# Substitutions in a nanobody against Metallopeptidase toxin 4

Target, bacterial Metallopeptidase toxin 4: MIEVDTLLKALPRRIKVGAYDWRVILNEEEADIEKCGEADFEHHVVNLWPSHLNSPDHAVGIVIHELLHVIFDNADLEGNHTSPDPEEEIVIGFEQGLVALYRDNPRLLTWIKKGLK

Starting nanobody, numbered sequentially along the chain: QVQLVESGGGLVQAGDSLRLSCAASGRTDFLKNAGWFRQALGKEREFVAVIRLLSGSTYYTDSVKGRFTISRDNAKNTVYLQMNSLKPEDTAVYYCARSSRLGSRSYYREGGYGYWGQGTQVTVSS

Predicted starting complex, target first:
């Protein structure tokens, strides 16, 4: 099993999500005891706090979690609640976003596989 | 250049209702959460309520559940706090806040919010 710190050093620092490149920043300082990651939509930054990432699979999960926030936001469901099947709209948004994420970021997919061994 | 302006504060009696408003101006497309905090004299500022601007999901601190309702009007870029059954313990300066950040549970804490209003006083007399 790979060490969490070694896994995080291999994480790509630029991840393309839709129209933007999102920078990944590993924060060395202690932040909030419950804060593992966040997506900053003002600056297009994914922040991670390695001190709160307990295992390789937890680290992979947190990275995916923050990228799902970006994908969901890019699907632009805000303010449009006229869909007759809102669950299906959400699923399609994630389907399309994840396909694009993996196609645009092959090193991220390799990294995920590495962390889930 | 995000500016937040609270209004609607005042002096009321226990049991009364008040509605606070927080209008946002400037570039606001990146704001994802809106919250209310309050600070009683001599105390630290505490979380009151939050609304996720995209989904409308809400969360409240325990002491206001069932009495306070946070809501939004996207067309006016305004967030409201309806305060019912007010108690003297609710006396505080109320601040609205906005966050550009989504992630693990930081919306309960001041540090998760980058934009703040100047505050509006709510005083509840017995």
């Amino acid at each position: 099993m790979i060490e969490v710190d070694t896994l995080l050093k291999a994480l790509p620092r630029r991840i393309k999500v839709g129209a933007y490149d999102w920078r990944v920043i590993l924060n060395e300082e202690e932040a909030d005891i419950e804060k593992c990651g966040e997506a900053d939509f003002e600056h297009h930054v994914v922040n991670l706090w390695p001190s709160h990432l307990n295992s390789p699979d937890h680290a992979v999960g947190i990275v995916i979690h923050e990228l799902l926030h970006v994908i969901f936001d890019n699907a632009d469901l805000e303010g449009n609640h006229t869909s007759p099947d809102p669950e299906e709209e959400i699923v399609i948004g994630f389907e399309q976003g994840l396909v694009a994420l993996y196609r645009d970021n092959p090193r991220l997919l390799t990294w995920i596989k590495k962390g889930l061994k | 250049q995000v500016q937040l302006v609270e209004s609607g504060g005042g002096l009321v009696q226990a049991g009364d209702s008040l509605r606070l408003s927080c209008a946002a101006s400037g570039r606001t497309d990146f704001l994802k959460n809106a919250g209310w905090f309050r600070q009683a004299l001599g105390k630290e500022r505490e979380f009151v309520a939050v609304i996720r601007l995209l989904s409308g999901s809400t969360y409240y601190t325990d002491s206001v559940k069932g009495r306070f309702t946070i809501s939004r009007d996207n067309a006016k870029n305004t967030v409201y706090l309806q305060m019912n059954s007010l108690k003297p313990e609710d006396t505080a300066v109320y601040y609205c806040a906005r966050s550009s950040r989504l992630g693990s549970r930081s919306y309960y804490r001041e540090g998760g919010y980058g934009y703040w209003g100047q505050g509006t006083q709510v005083t509840v007399s017995s």

Every structure and binding outcome described here was computed rather than measured.

## Round 1: K32M + L102S + S104V

In the binder's CDR1, Lys32 lay against target Phe41 and formed a salt bridge with target Asp73. In CDR3, Leu102 paired its backbone with target Ala39 and rested on target Phe41 and His69, while Ser104 hydrogen-bonded to the backbone of target Glu34.

With these substitutions, predicted recognition of the target deteriorated sharply, and the starting design remained the template, the best design so far. The variant could not be placed reliably. It had given up a charge, a hydrophobic side chain and a hydroxyl together, and any of these losses could have mattered.

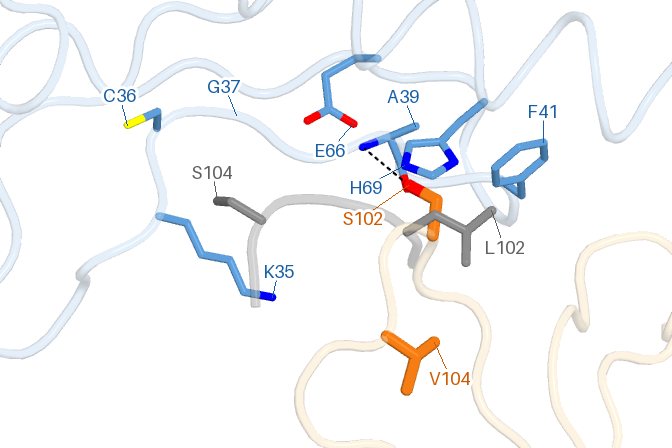
L102S and S104V near target Gly37, Ala39, Phe41 and His69, with old side chains gray, new ones orange and target residues blue. Throughout, dashed lines are the polar contacts of just the one model drawn; the text counts only contacts that most of the models share.

## Round 2: G112D

Gly112, in the binder's CDR3, had no stable contact with the target.

Taken on its own, G112D appeared to favor predicted binding, and the variant became the template. Asp112 formed a salt bridge with target Lys35. The gain probably came from matching a positive charge in an otherwise largely acidic loop.

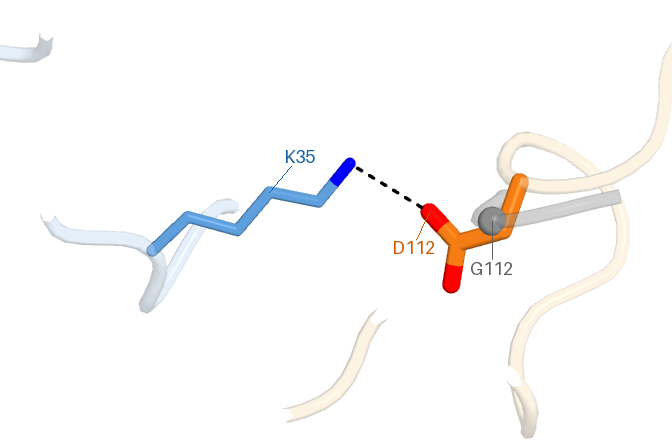
G112D with target Lys35.

## Round 3: S100T

The binder's Ser100, in CDR3, hydrogen-bonded to target Asp40, paired its backbone with target Phe41 and touched target Glu42.

Our model estimated that S100T left binding about the same, so the template stood. Thr100 kept the Phe41 and Glu42 contacts but lost the bond to Asp40, while binder Tyr107 gained one to target Glu38. A small, uncharged side chain seemed sufficient here.

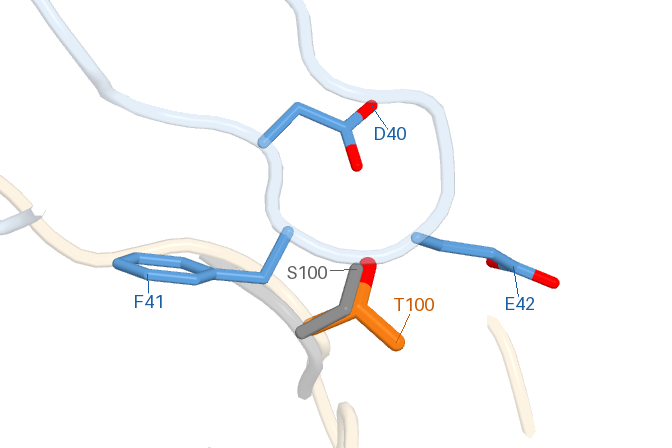
S100T beside target Asp40, Phe41 and Glu42.

## Round 4: G111D

The binder's Gly111, also in CDR3, made no lasting target contact.

G111D likely made the binder neither tighter nor looser in the prediction, and it was not retained. Asp111 found no partner. Elsewhere, binder Gly103 and Tyr108 gained hydrogen bonds to target His69 and Glu34 respectively, and binder Ser104 met target His65, without evident benefit.

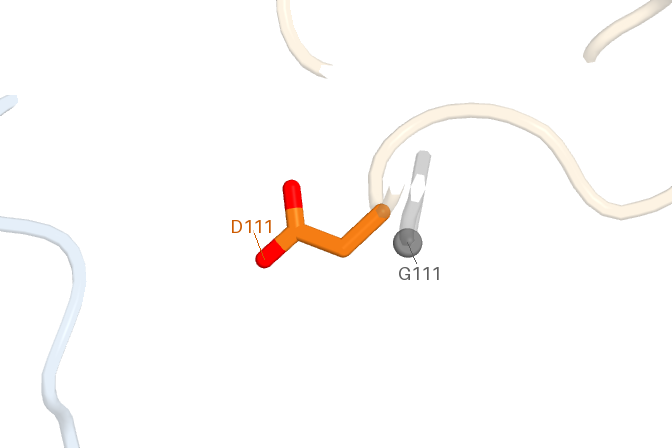
G111D, with no target residue close enough to draw.

## Round 5: L102F + S106E

The binder's Leu102 sat on target Phe41 and His69, its backbone bonded to target Ala39. Ser106, further along CDR3, had no stable contact in this template.

With both changes, recognition was predicted to deteriorate, and the template stayed. Phe102 kept leucine's contacts, and Glu106 made none. Binder Arg105 and Tyr107 engaged target Glu38, but Arg105 also neared the like-charged target Lys35. Binder Arg101 lost its packing against target Asp40, and the Asp112 salt bridge disappeared. Either the larger ring or the added charge may have shifted the loop.

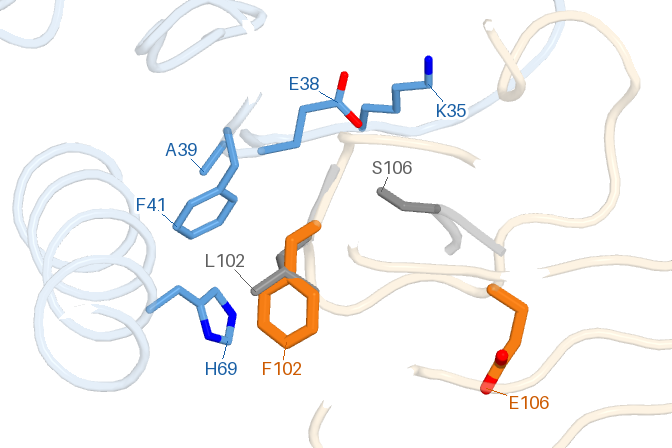
L102F and S106E near target Lys35, Glu38, Ala39, Phe41 and His69.

## Round 6: S100E

The binder's Ser100 lay between target Asp40 and Glu42, with its backbone bonded to target Phe41.

By itself, S100E appeared to disfavor binding in the model and was dropped. Glu100 kept the backbone bond but placed a negative charge beside both target carboxylates, making repulsion the likely cause. Binder Tyr115 also lost its packing against Glu42.

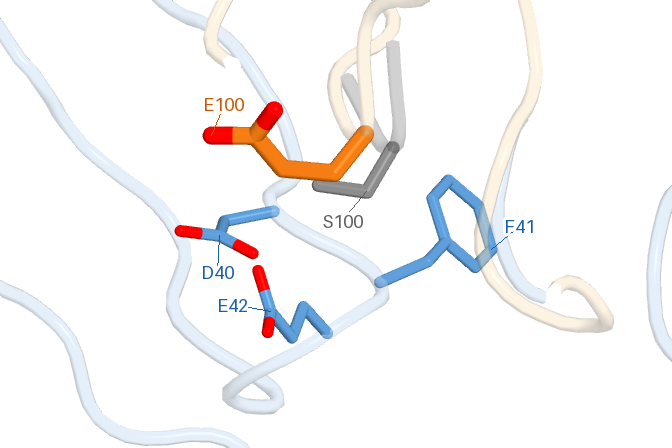
S100E with target Asp40, Phe41 and Glu42.

## Round 7: S100T + S104T

The binder's Ser100 contacted target Asp40, Phe41 and Glu42, whereas Ser104 only grazed target Lys35 and Gly37.

Our model estimated no real change in binding, and the template was kept. Thr100 again lost the Asp40 bond. Thr104 hydrogen-bonded to the backbone of target Cys36 and Gly37 and lay against Ile62 and His65 on a target helix. Threonine evidently fitted, but the added contacts brought no net gain.

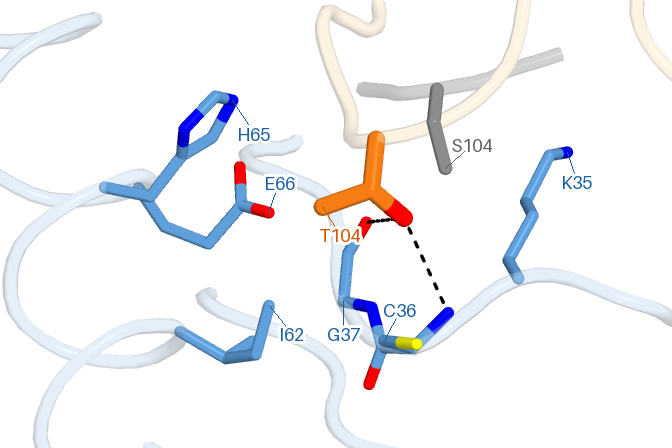
S104T among target Cys36, Gly37, Ile62 and His65.

## Round 8: K32R + G103R + S104K

The binder's Lys32 lay against target Phe41 and Asp73, forming a salt bridge with the latter. Binder Gly103 lightly brushed target Gly37, Glu38, Glu66 and His69, and Ser104 skimmed target Lys35 and Gly37.

These substitutions likely made a far looser binder than the template, by prediction, and were discarded. No dependable binding mode emerged. Long side chains at 103 and 104 may not have fitted between the target's strand and helix despite the nearby acids, although K32R could also have contributed.

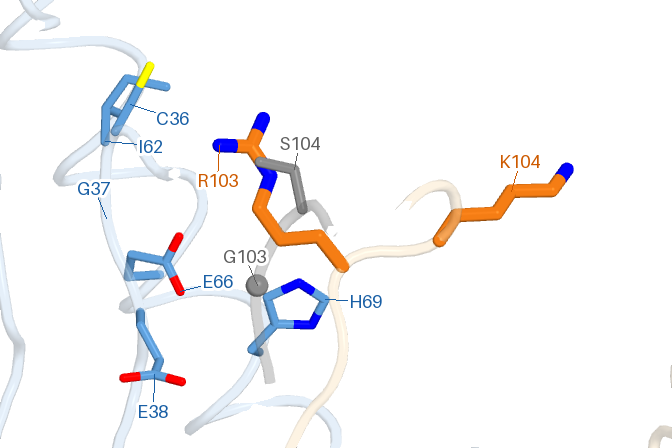
G103R and S104K near target Gly37, Glu38, Glu66 and His69.

## Round 9: L54I

Leu54, in the binder's CDR2, rested against target Phe72 and Glu78.

With L54I, recognition was expected to continue essentially unaltered, so leucine stayed. Ile54 touched the same residues, suggesting that this patch accepted either shape of aliphatic side chain.

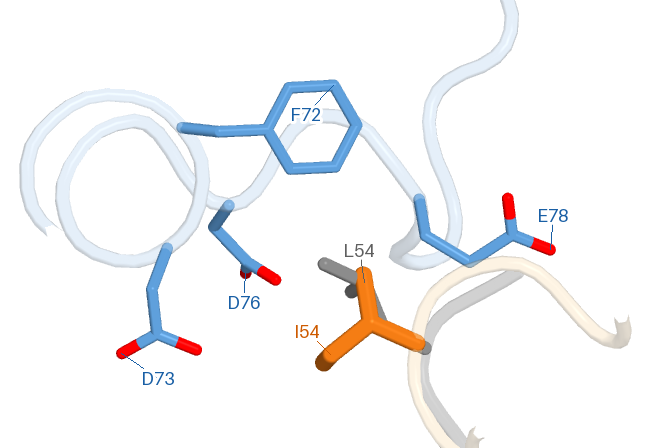
L54I beside target Phe72 and Glu78.

## Round 10: S55D + S106Y

The binder's Ser55, in CDR2, made only glancing contact with target Glu78, and Ser106 had no regular partner.

Taken together, the pair appeared to disfavor predicted binding, leaving the template in place. Neither new residue held a target contact, though binder Tyr107 gained a hydrogen bond to target Glu38. Asp55 may have been repelled by Glu78, but the contacts did not establish a cause.

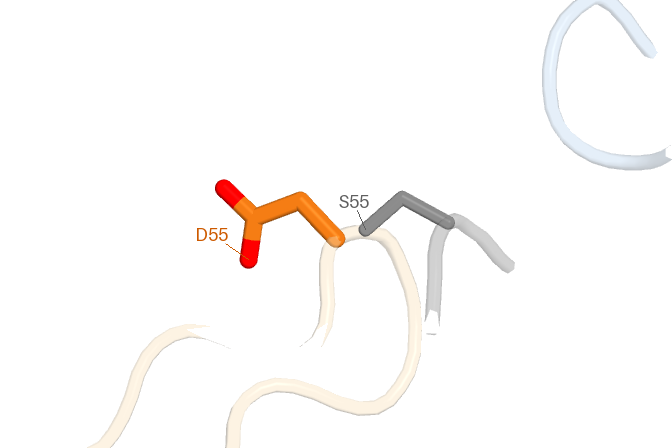
S55D, with no target residue within drawing range.

## Round 11: K32W + S100V + R101K

The binder's Lys32 touched target Phe41 and paired with target Asp73, while Ser100 contacted target Asp40 through Glu42. Binder Arg101, in CDR3, lay along target Glu38 and Asp40, forming a salt bridge with Glu38 close to the like-charged target Lys35.

Our model estimated that the combination greatly diminished binding, and it was set aside. The complex had no trustworthy arrangement. Tryptophan could not have preserved the Asp73 salt bridge, and the other changes may have loosened the hold on the target's strand, but their shares could not be separated.

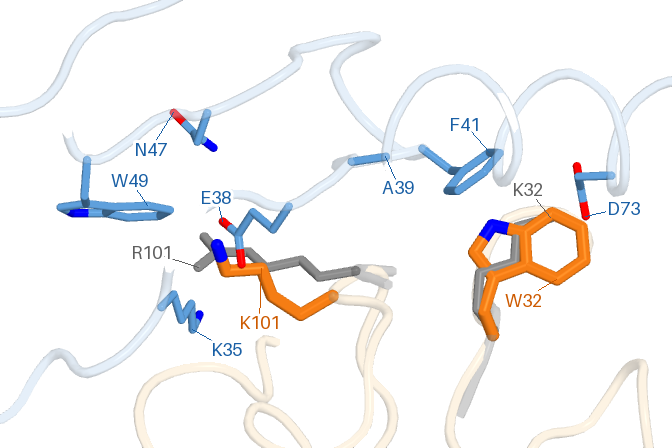
R101K and K32W, laid onto the template's pose, near target Glu38, Phe41 and Asp73.

## Round 12: F30N + S106H + R109Y

In the binder's CDR1, Phe30 leaned on target Phe41 and Glu42. In CDR3, Ser106 had no stable contact, and Arg109 hydrogen-bonded to the backbone of target Asp32.

The variant was likely neither tighter nor looser in the model, and the template stood. Asn30 kept phenylalanine's contacts, His106 made none, and Tyr109 only brushed target Asp32 and Glu34. Opposing effects could have been hidden in this result.

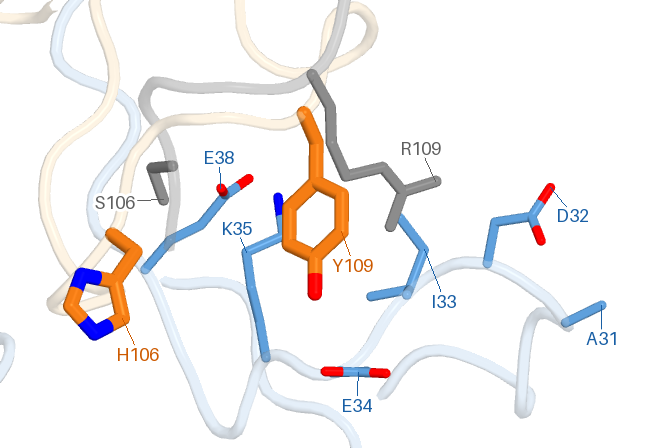
R109Y and S106H near target Asp32, Glu34 and Lys35.

## Round 13: S100Y

The binder's Ser100 offered its hydroxyl to target Asp40 while contacting target Phe41 and Glu42.

With S100Y, predicted recognition deteriorated severely, and serine was kept. Tyr100 retained the backbone bond and lay against Asp40 and Glu42, without the hydrogen bond to Asp40. Threonine had lost that bond harmlessly, so bulk was the more plausible problem.

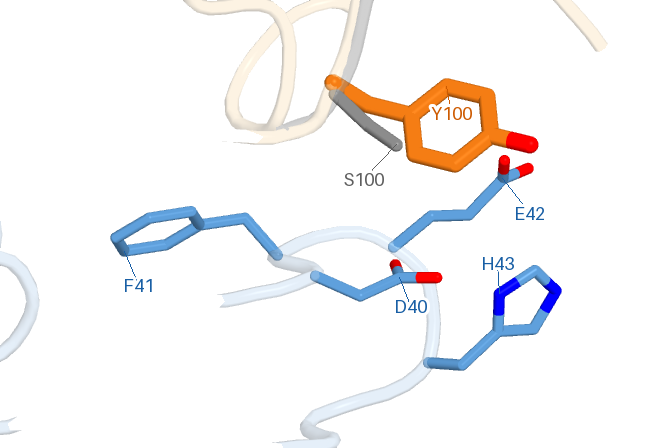
S100Y with target Asp40, Phe41, Glu42 and His43.

## Round 14: L102W

The binder's Leu102 touched both target Phe41 and His69 and paired its backbone with target Ala39.

On its own, L102W appeared to disfavor modelled binding strongly and was not adopted. Trp102 kept the Ala39 and His69 contacts but lost Phe41. The indole was probably too large to sit where leucine had.

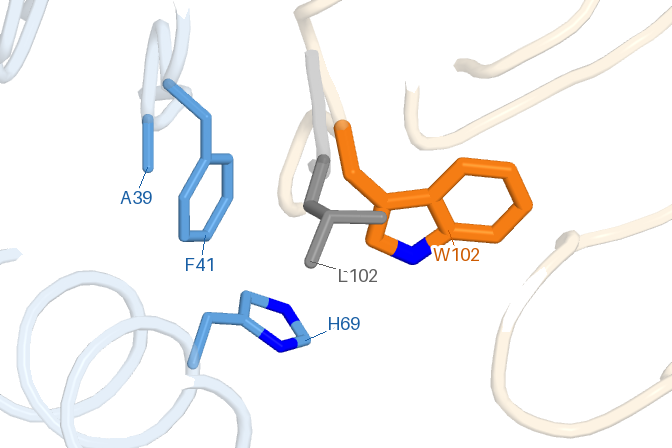
L102W among target Ala39, Phe41 and His69.

## Round 15: Y107Q + R109Y

In the binder's CDR3, Tyr107 had no persistent target contact, and Arg109 bonded to the backbone of target Asp32.

Our model estimated that the pair boosted binding, and it became the template. Gln107 made no stable contact, while Tyr109 settled against target Ile33. That hydrophobic contact may have helped, but R109Y had also been part of a neutral combination in round 12, and neither substitution was tested alone.

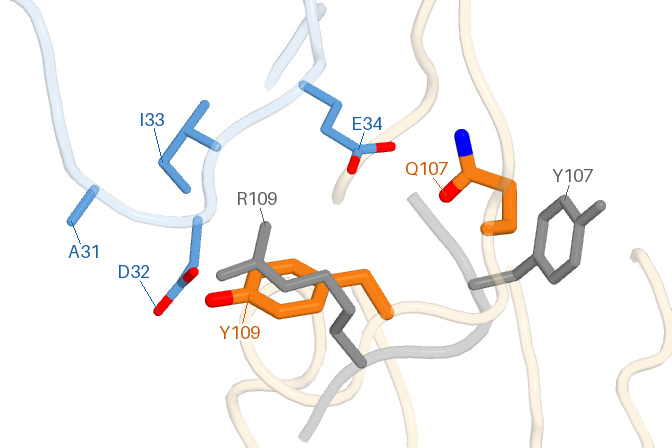
R109Y and Y107Q near target Asp32, Ile33 and Glu34.

## Round 16: A34S + Y109R + G111D

The binder's Ala34, in CDR1, and Gly111 had no lasting target contacts, while Tyr109 rested on target Ile33.

The combination likely made a tighter binder, as computed, and it became the template. Ser34 and Asp111 held no target contacts, but the restored Arg109 formed a salt bridge with target Asp32. Binder Arg105 also paired with Asp32, although it neared target Lys35. Binder Tyr108 bonded to target Glu34, and binder Asp112 no longer sat near target Glu38. Better charge matching was a plausible reason, with no single substitution isolated.

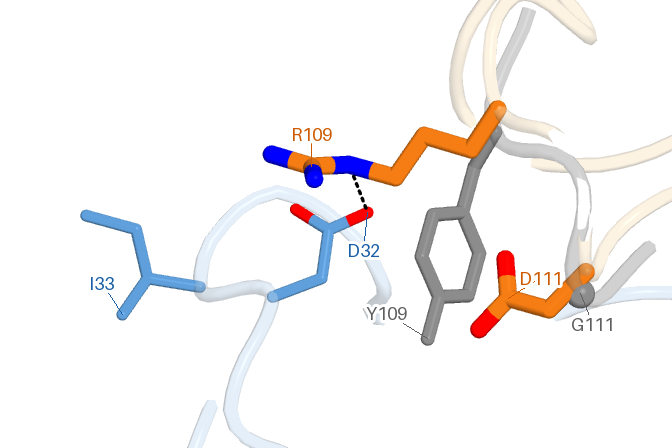
Y109R and G111D with target Asp32 and Ile33.

## Round 17: S100Y

In the updated template, the binder's Ser100 still bonded to target Asp40 and Phe41 and touched target Glu42.

With tyrosine there, recognition was predicted to deteriorate, and the template stood. Tyr100 again traded the Asp40 hydrogen bond for packing. Binder Arg105 gained a salt bridge with target Glu34, but binder Asp112 moved back toward the like-charged target Glu38. The ring again seemed too bulky.

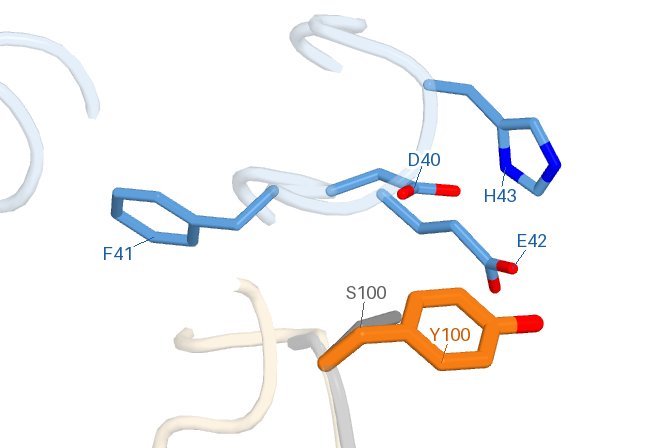
S100Y alongside target Asp40, Phe41 and Glu42.

## Round 18: F30N

The binder's Phe30 now rested on target Glu42.

Taken alone, F30N appeared to disfavor predicted binding, so phenylalanine stayed. Asn30 still touched Glu42, but binder Arg105 lost its salt bridge with target Asp32, and binder Asp112 approached target Glu38. The ring may have steadied CDR3 indirectly, although the neutral result in round 12 suggested that its value depended on context.

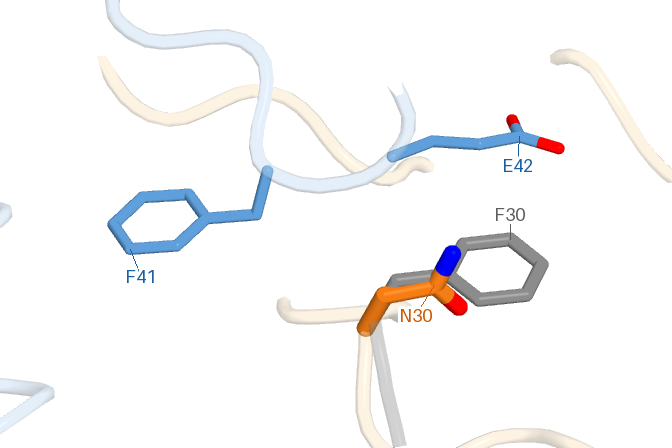
F30N beside target Phe41 and Glu42.

## The final design and what the target favored

The best design was the round 16 template, carrying A34S + Y107Q + G111D + G112D. It had a confidently modelled interface and was predicted to bind far better than the start.

Final sequence: QVQLVESGGGLVQAGDSLRLSCAASGRTDFLKNSGWFRQALGKEREFVAVIRLLSGSTYYTDSVKGRFTISRDNAKNTVYLQMNSLKPEDTAVYYCARSSRLGSRSQYREDDYGYWGQGTQVTVSS

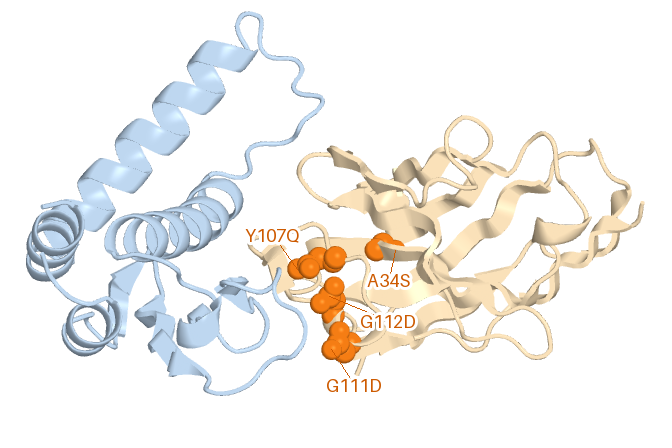
The final complex, with the target pale blue, the binder pale orange and side chains that differ from the start as orange spheres.

None of the retained substitutions held a stable target contact in the final model, not even Asp112, which had earlier paired with target Lys35. Any benefit was therefore probably indirect, through loop shape or overall charge.

The predictions favored a CDR3 running along the target from Gly37 to Glu42. That meant a small, uncharged serine or threonine at binder position 100, Arg101 against target Glu38 and Asp40, and Leu102 on target Phe41 and His69. Binder Gly103 and a small hydroxyl-bearing residue at 104 fitted between the target's strand and helix.

Around this core, the favored design set binder Arg105 and Arg109 against target Asp32, Tyr108 against target Glu34, and Phe30 and Tyr115 against target Glu42. Binder Lys32 paired with target Asp73, and leucine or isoleucine at binder position 54 covered target Phe72.

The predictions argued against glutamate or tyrosine at binder position 100, tryptophan at 102 and, in the final background, asparagine at 30. Replacing Lys32 or putting long basic side chains at 103 and 104 also looked risky, though those changes were seen only in combinations.